Biochemist: One lysine stands out at this site, held between two acidic side chains of an antibody Fv. It belongs to our target, UPF0146 protein HA275_00930 from a Halobacteriales archaeon.

The target sequence: MHSDSTTSLLSILRPFKRLVEVGIGSRFDVAHSLSENRIIVATDIHQCNPPDGVQFVLDDICDPLLDLYSKADIIYALNLPPELHQPTLNVALQVKSKFLFTTLGNDFPEIPVRIETTPGETIYWALE

The starting Fv: VH: EVQLLESGGGLVQPGGSLRLSCAASGFTISNSDMNWVRQAPGKGLEWVSSIKANDGSTYYADSVKGRFTISRDNSKNTLYLQMNSLRAEDTAVYYCAGESLISAIDVWGQGTTVTVSS VL: DIQMTQSPSSLSASVGDRVTITCRSSQRTSSAVNWYQQKPGKAPKLLIFVTKVLQSGVPSRFRGSGSETDFTLTISGLQPEDSATYYCQQSYNGRLTFGGGTKVEIK

This is the structural model for those sequences.
């Protein structure tokens, strides 16, 4: 059973086949649902233990292992802290990946975005 | 479980042709960069060919370019290697190899043996 | 094209030894290196990807390092089951290149 947030995110992300989630933290439901028949990698600066099917790698997006991202169709980040907006954009530009994110609370995008409003989330498209 | 299973190997005379197949289960091959890697008896691993997930572009080792063609049939979840104008030096075990992780081959088949001999 | 020069081509060591295998790329490409283990009669398996990240299930006695053109696989505390041939590999411009392999034998 999925929340409106999860339903909205899955609707947007399901078209992509090779995905990287930056800063997965403790929320695994989106990545786990996507992992059934597509490639998904999750990164964070802290050790996380997502379910089987999600490949987790410890990585700092501010000093990234670029080869983790180099084949991504899309990089996405949920509740991305404002200080990580530009560093994540830099990686996405460098590897030529699409990039979308959400923010926590009243945080504003620190980078140019297109806004997509869904029932469960406000989606910020940084690279289409 | 993720698995790759090769078939189509055998004994063939120089100048002959074979088509190798690789059936995938547990993942969708169109989402992965797929490779053929071969190993001659007593020798190391040699990359042969790739087909890329993002645009279907194909790449070949110089030793096989013009003679081998990599392809896939997404409806059958199957990778192919058409091998023409076979030579004795093509004798090897041929592995189907998938990149289900970004930038690494982490799924390997058990291999199928091709012997090119008079 | 990249060439990967792997050394030594073979080595013999005792259980508990520290073993070092090196791999040199012919070009400075900023590309990472992957390491594979192959036991006789078996397909290769991935040990290390992105130069230093251990694949799931790989014992911590394996360690990868390196940058630019020089890369190293280290086995600290060699075990009998580590008897195998090890290959480095790099991808560049859509093409893959393997090192020549290092056969590790237990004395």
């Amino acid at each position: 059973m999925h929340s409106d947030s999860t339903t909205s995110l899955l609707s947007i992300l399901r078209p992509f086949k090779r995905l990287v989630e930056v800063g997965i933290g403790s929320r695994f439901d989106v990545a786990h649902s996507l992992s059934e028949n597509r490639i998904i990698v999750a990164t964070d600066i802290h050790q996380c233990n997502p379910p089987d099917g999600v490949q987790f790698v410890l990585d700092d997006i501010c000093d990234p292992l670029l080869d983790l991202y180099s084949k991504a169709d899309i990089i996405y980040a949920l509740n991305l802290p404002p200080e990580l907006h530009q560093p994540t954009l830099n990686v996405a530009l460098q590897v030529k990946s699409k990039f979308l994110f959400t923010t926590l609370g009243n945080d504003f995008p620190e980078i140019p975005v297109r806004i997509e409003t869904t029932p469960g989330e406000t989606i910020y498209w940084a690279l289409e | 479980e993720v698995q790759l299973l090769e078939s189509g190997g055998g004994l063939v005379q120089p100048g002959g042709s074979l088509r190798l197949s690789c059936a995938a289960s547990g993942f969708t091959i169109s989402n992965s960069d797929m490779n053929w890697v071969r190993q001659a008896p007593g020798k190391g691993l040699e990359w042969v060919s790739s087909i890329k997930a993002n645009d279907g572009s194909t790449y070949y080792a110089d030793s096989v370019k013009g003679r081998f063609t990599i392809s896939r049939d997404n409806s059958k979840n199957t990778l192919y290697l058409q091998m023409n104008s076979l030579r004795a030096e093509d004798t090897a075990v041929y592995y189907c190899a998938g990149e289900s992780l970004i930038s690494a081959i982490d799924v390997w088949g058990q291999g199928t043996t091709v012997t090119v001999s008079s | 094209d990249i060439q990967m020069t792997q050394s030594p081509s073979s080595l013999s060591a005792s259980v508990g030894d520290r073993v070092t295998i090196t791999c040199r790329s012919s070009q400075r490409t900023s590309s990472a290196v992957n390491w594979y283990q192959q036991k006789p009669g078996k397909a290769p398996k991935l040990l290390i990807f992105v130069t230093k990240v251990l694949q799931s299930g790989v014992p911590s006695r394996f360690r990868g390092s390196g940058s630019e053109t020089d890369f190293t696989l280290t086995i600290s505390g060699l075990q009998p089951e580590d008897s195998a041939t090890y290959y480095c590999q790099q991808s560049y411009n859509g093409r893959l290149t393997f090192g020549g392999g290092t056969k590790v034998e237990i004395k």

What holds them together?

Structural biologist: All the structures and binding effects here come from computational prediction, not laboratory measurement. Numbering is sequential along each chain, and residues without VH or VL are the target's. That lysine, K71, forms salt bridges with VH D33 and VH E99, and VH D33 also pairs with R18. The light chain rests against V57, L65 and D67.

Biochemist: Take VH S100Y + VH I102E + VL V53Y. In CDR-H3, the serine grazes I39 and the isoleucine brushes V41 and D67, while the valine lies against V57. Is this mutant a stronger or weaker binder?

Structural biologist: Far weaker in the prediction, with no reliable docking. Glutamate near D67 may be repelled, or the tyrosines may be too bulky.

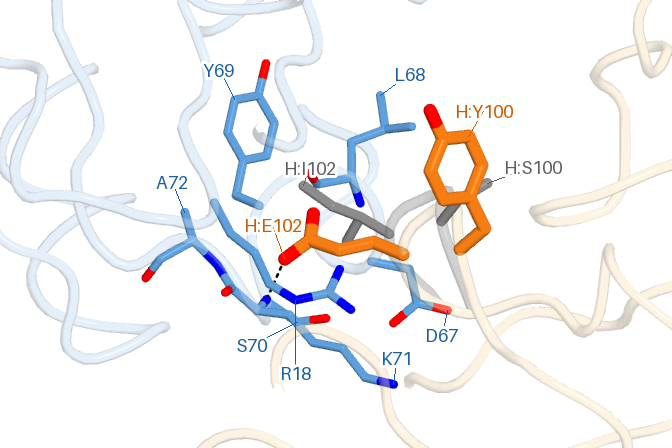
VH I102E and VH S100Y near R18, D67 and K71, with old side chains gray, new ones orange and target residues blue. Each close-up shows one of several predicted models, with close polar atoms joined by dashes; only those that persist from model to model count as bonds in the text.

Biochemist: In VH N31E + VH S32I + VH S100H, the original asparagine contacts K17 and hydrogen-bonds to the N37 backbone, and both serines skim I39. Which way does binding move?

Structural biologist: Predicted binding goes down. No placement is convincing, so losing that hydrogen bond is only a possible cause.

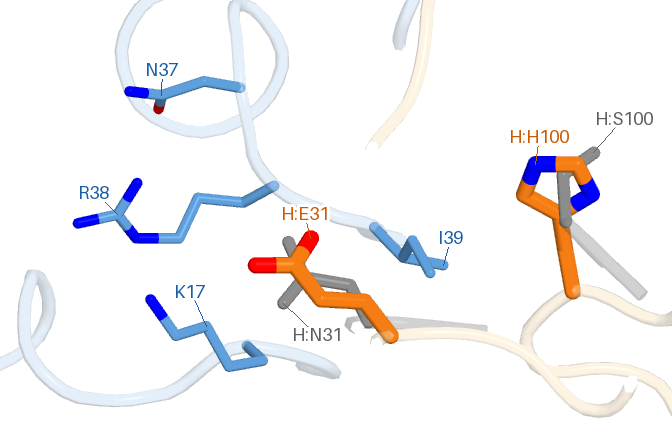
VH N31E and VH S100H with K17, N37 and I39.

Biochemist: VH E99D + VL V50W changes a salt-bridge partner of K71 and a valine against L65. How does it rank against the start?

Structural biologist: The start is predicted to bind far more strongly. The mutant's position is uncertain; aspartate may fall short of K71, or tryptophan may crowd L65.

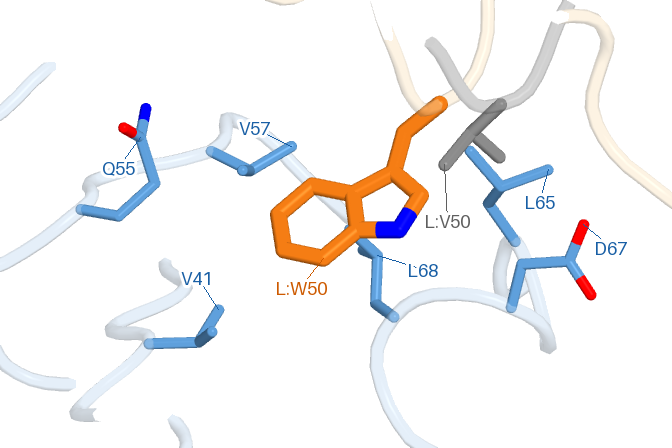
VL V50W with V57, L65 and D67.

Biochemist: Would VH L101V, replacing a leucine that hardly reaches R18, loosen the hold?

Structural biologist: No, the modelled hold tightens, and this becomes the working design. The valine brushes I39 and Q55, VH I102 settles against I39, and VL F49 shifts from V57 to Q55. A shorter, branched side chain may help the loop seat.

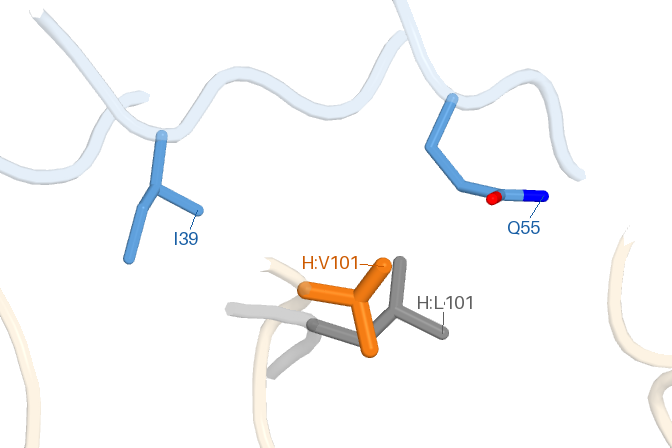
VH L101V with I39 and Q55.

Biochemist: Does VH S100T, at the serine grazing I39, gain or lose affinity?

Structural biologist: It loses a great deal of predicted affinity and has no dependable pose. The contacts don't explain why one methyl group costs so much.

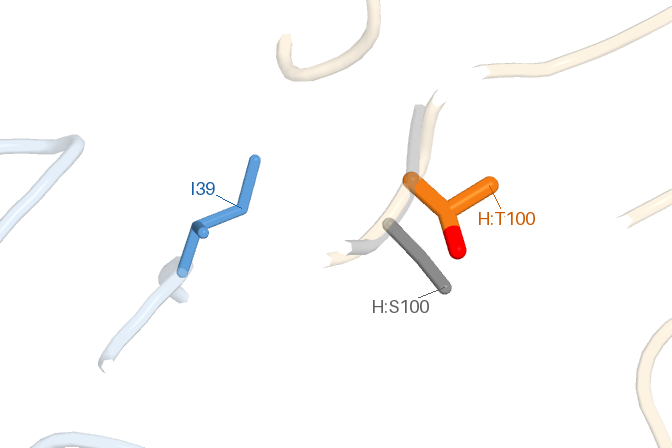
VH S100T beside I39.

Biochemist: VH S100N + VH I102R + VL F49K replaces that serine, an isoleucine now against I39, V41 and L68, and the framework phenylalanine on Q55. Tighter or looser?

Structural biologist: Much looser, as computed, with no settled arrangement. Two positive charges plausibly suit this largely hydrophobic patch poorly.

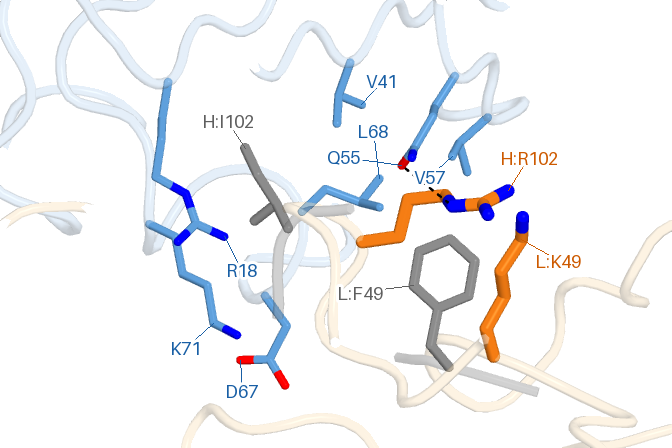
VH I102R and VL F49K with V41, Q55 and L68.

Biochemist: With VH S100W + VL S91D + VL G94N, the first position skims I39 and the others have no steady contact. Stronger or weaker than the working design?

Structural biologist: Far weaker, by prediction. Tryptophan meets I39 and aspartate pairs with K71, but VH I102 leaves I39 and VH K52 approaches K71. Lost packing and repulsion between the lysines may outweigh the new salt bridge.

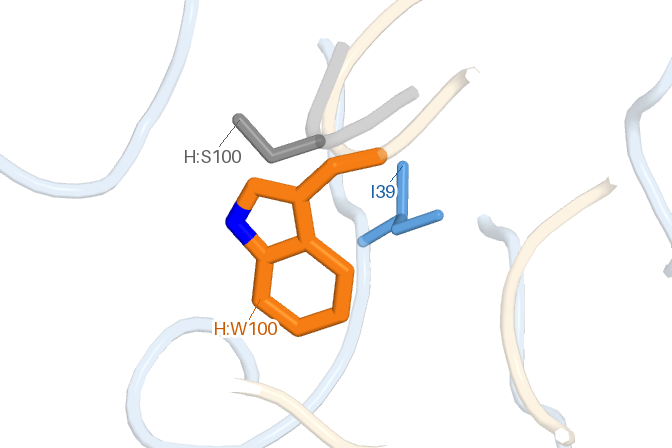
VH S100W beside I39.

Biochemist: In VH A53V + VH S103P, the alanine only brushes R18, while the serine hydrogen-bonds to the D67 backbone. In which direction does binding go?

Structural biologist: Upward in the prediction, so both swaps join the working design. VH V53 presses on R18 and the proline on K71. VH V101 gains R18, I40 and V41, though VH I102 loses I39 and V41. Added nonpolar surface or a stiffer loop could be responsible.

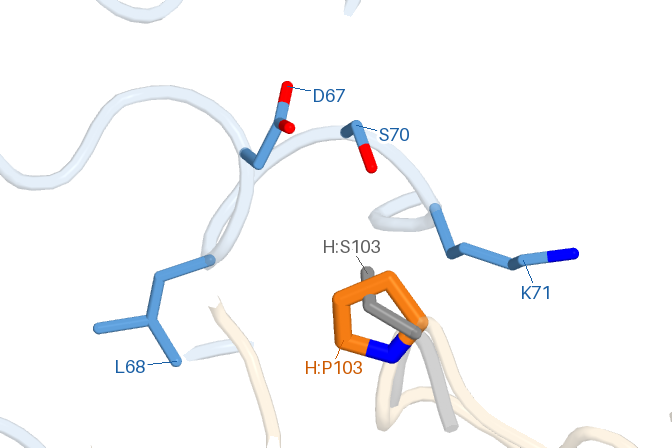
VH S103P with D67, S70 and K71.

Biochemist: Rank VH E99W + VL F49L + VL V53Q against that. The glutamate pairs with K71, the phenylalanine covers Q55 and V57, and the valine also meets V57.

Structural biologist: The working design is predicted to be far stronger. The mutant docks unconvincingly, perhaps because it gives up both a salt bridge and hydrophobic cover.

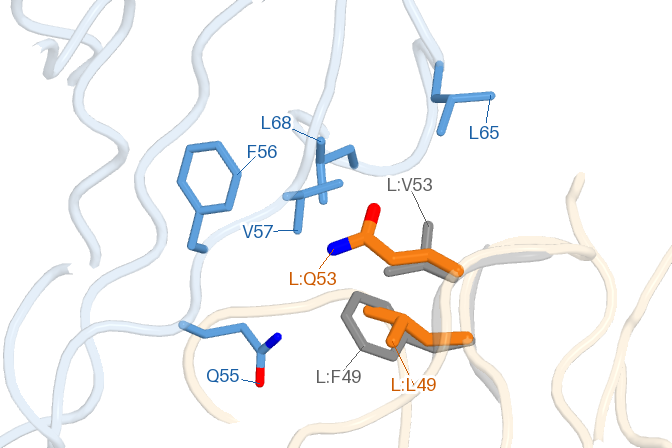
VL V53Q and VL F49L, overlaid on the earlier design's pose, with Q55, V57 and L65.

Biochemist: VH S100 now sits snugly against I39. Would you expect VH S100T to loosen the hold in this setting?

Structural biologist: Yes, the computed hold loosens. Threonine keeps I39 and adds a backbone hydrogen bond to R18, but VH I102 loses Q55, suggesting a shift in the loop.

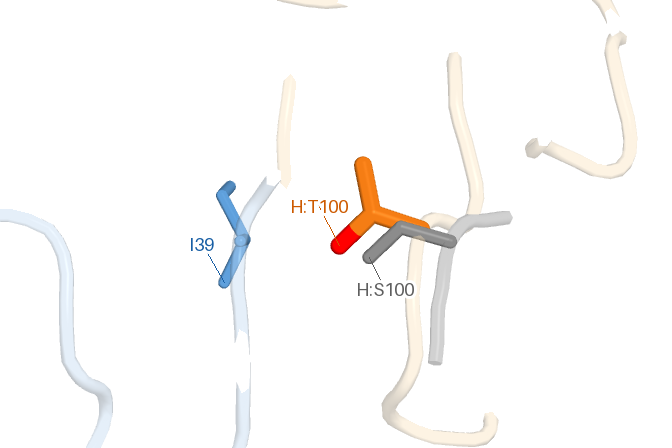
VH S100T next to I39.

Biochemist: VH P103L + VH D106E alters the proline on K71 and an aspartate just reaching I39. Is affinity gained or lost?

Structural biologist: Predicted affinity drops sharply. Leucine still meets K71 and glutamate grazes Q55, while VH V101 loses I40 and VH I102 trades Q55 for L68. Proline's rigidity may matter, though neither swap is isolated.

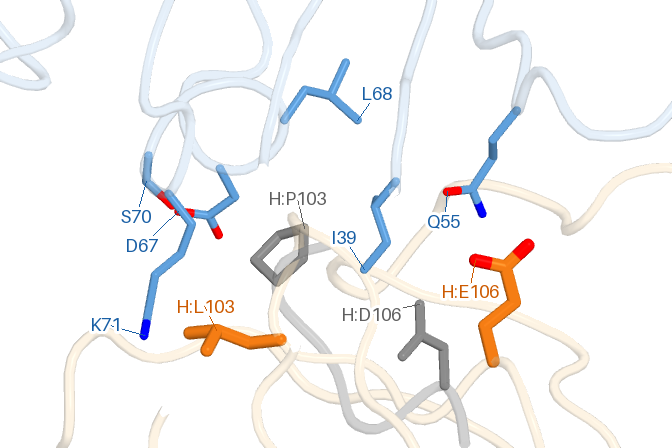
VH P103L and VH D106E with I39, Q55 and K71.

Biochemist: For VH S100T + VH I102L + VL L54N, the old residues respectively contact I39, contact Q55 and skim Q55. Tighter or looser?

Structural biologist: Far looser, as modelled. Without a trustworthy pose, I can't assign the cause.

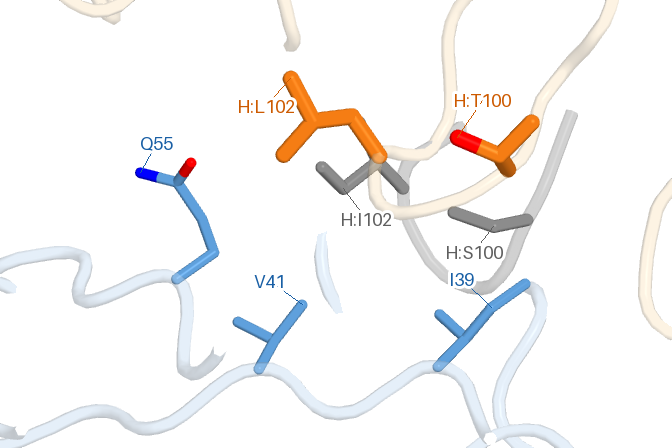
VH I102L and VH S100T with I39, V41 and Q55.

Biochemist: VH S100T + VL S91D + VL R95P changes the serine on I39 and two CDR-L3 residues without steady contacts. A stronger binder or a weaker one?

Structural biologist: A stronger one, by prediction, and it becomes the working design. Threonine stays on I39, and neither new VL residue makes a lasting contact. However, VL S30 and VL S31 gain hydrogen bonds to D67, and VH P103 also closes on it. The CDR-L3 swaps may reposition neighbouring loops.

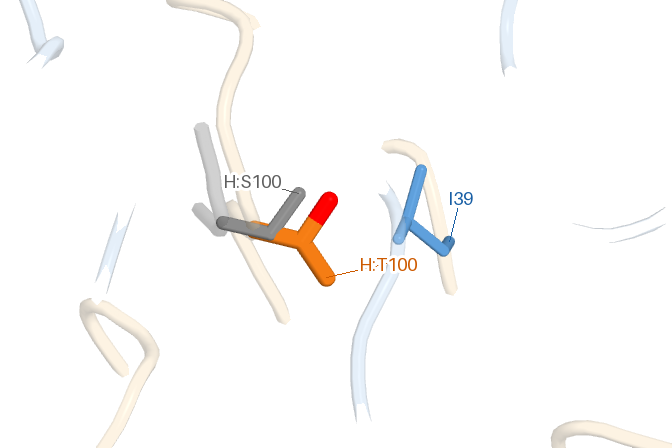
VH S100T with I39.

Biochemist: VH T100S puts serine back at that I39 contact. Does binding move either way?

Structural biologist: Predicted binding stays about level, so the working design keeps threonine. Serine still contacts I39, and VH V53 picks up K17. The preceding gain therefore seems to come from one or both VL swaps.

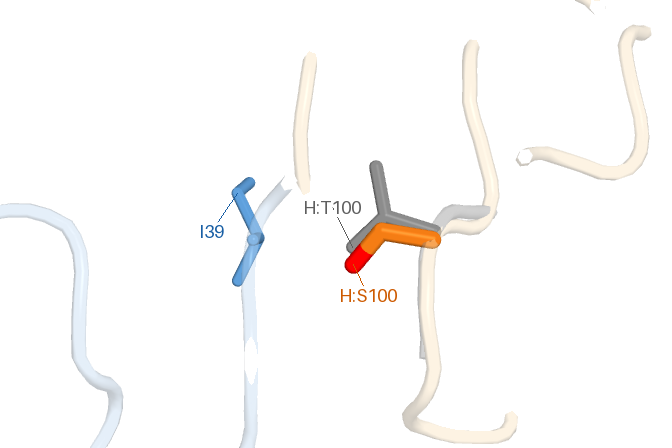
VH T100S with I39.

Biochemist: Which design comes out best overall?

Structural biologist: The one carrying VH A53V + VH S100T + VH L101V + VH S103P + VL S91D + VL R95P. It is predicted to bind far better than the start, with a confidently modelled interface.

Its sequence: VH: EVQLLESGGGLVQPGGSLRLSCAASGFTISNSDMNWVRQAPGKGLEWVSSIKVNDGSTYYADSVKGRFTISRDNSKNTLYLQMNSLRAEDTAVYYCAGETVIPAIDVWGQGTTVTVSS VL: DIQMTQSPSSLSASVGDRVTITCRSSQRTSSAVNWYQQKPGKAPKLLIFVTKVLQSGVPSRFRGSGSETDFTLTISGLQPEDSATYYCQQDYNGPLTFGGGTKVEIK

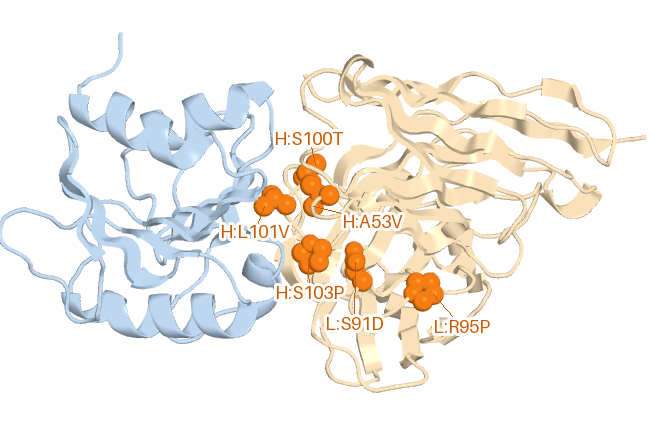
The final complex, with the target pale blue, the binder pale orange and side chains that differ from the start as orange spheres.

Biochemist: So what does this target want from a binder?

Structural biologist: The predictions favor acidic side chains facing its basic ones: VH D33 at R18 and K71, and VH E99 at K71. They favor compact nonpolar residues nearby, with VH V53 on R18, VH V101 across R18, I39 and V41, and VH P103 against D67. That aspartate also takes hydrogen bonds from VL S30, VL S31 and the VL A32 backbone, while hydrophobic VL F49, VL V50 and VL V53 cover Q55, V57 and L65.

At VH position 100 they favor serine, with threonine matching it only alongside the CDR-L3 swaps. They lean against larger residues there, charges at VH I102 or VL F49, and replacing VH E99 or VH P103, although those warnings all come from mutants with several swaps at once.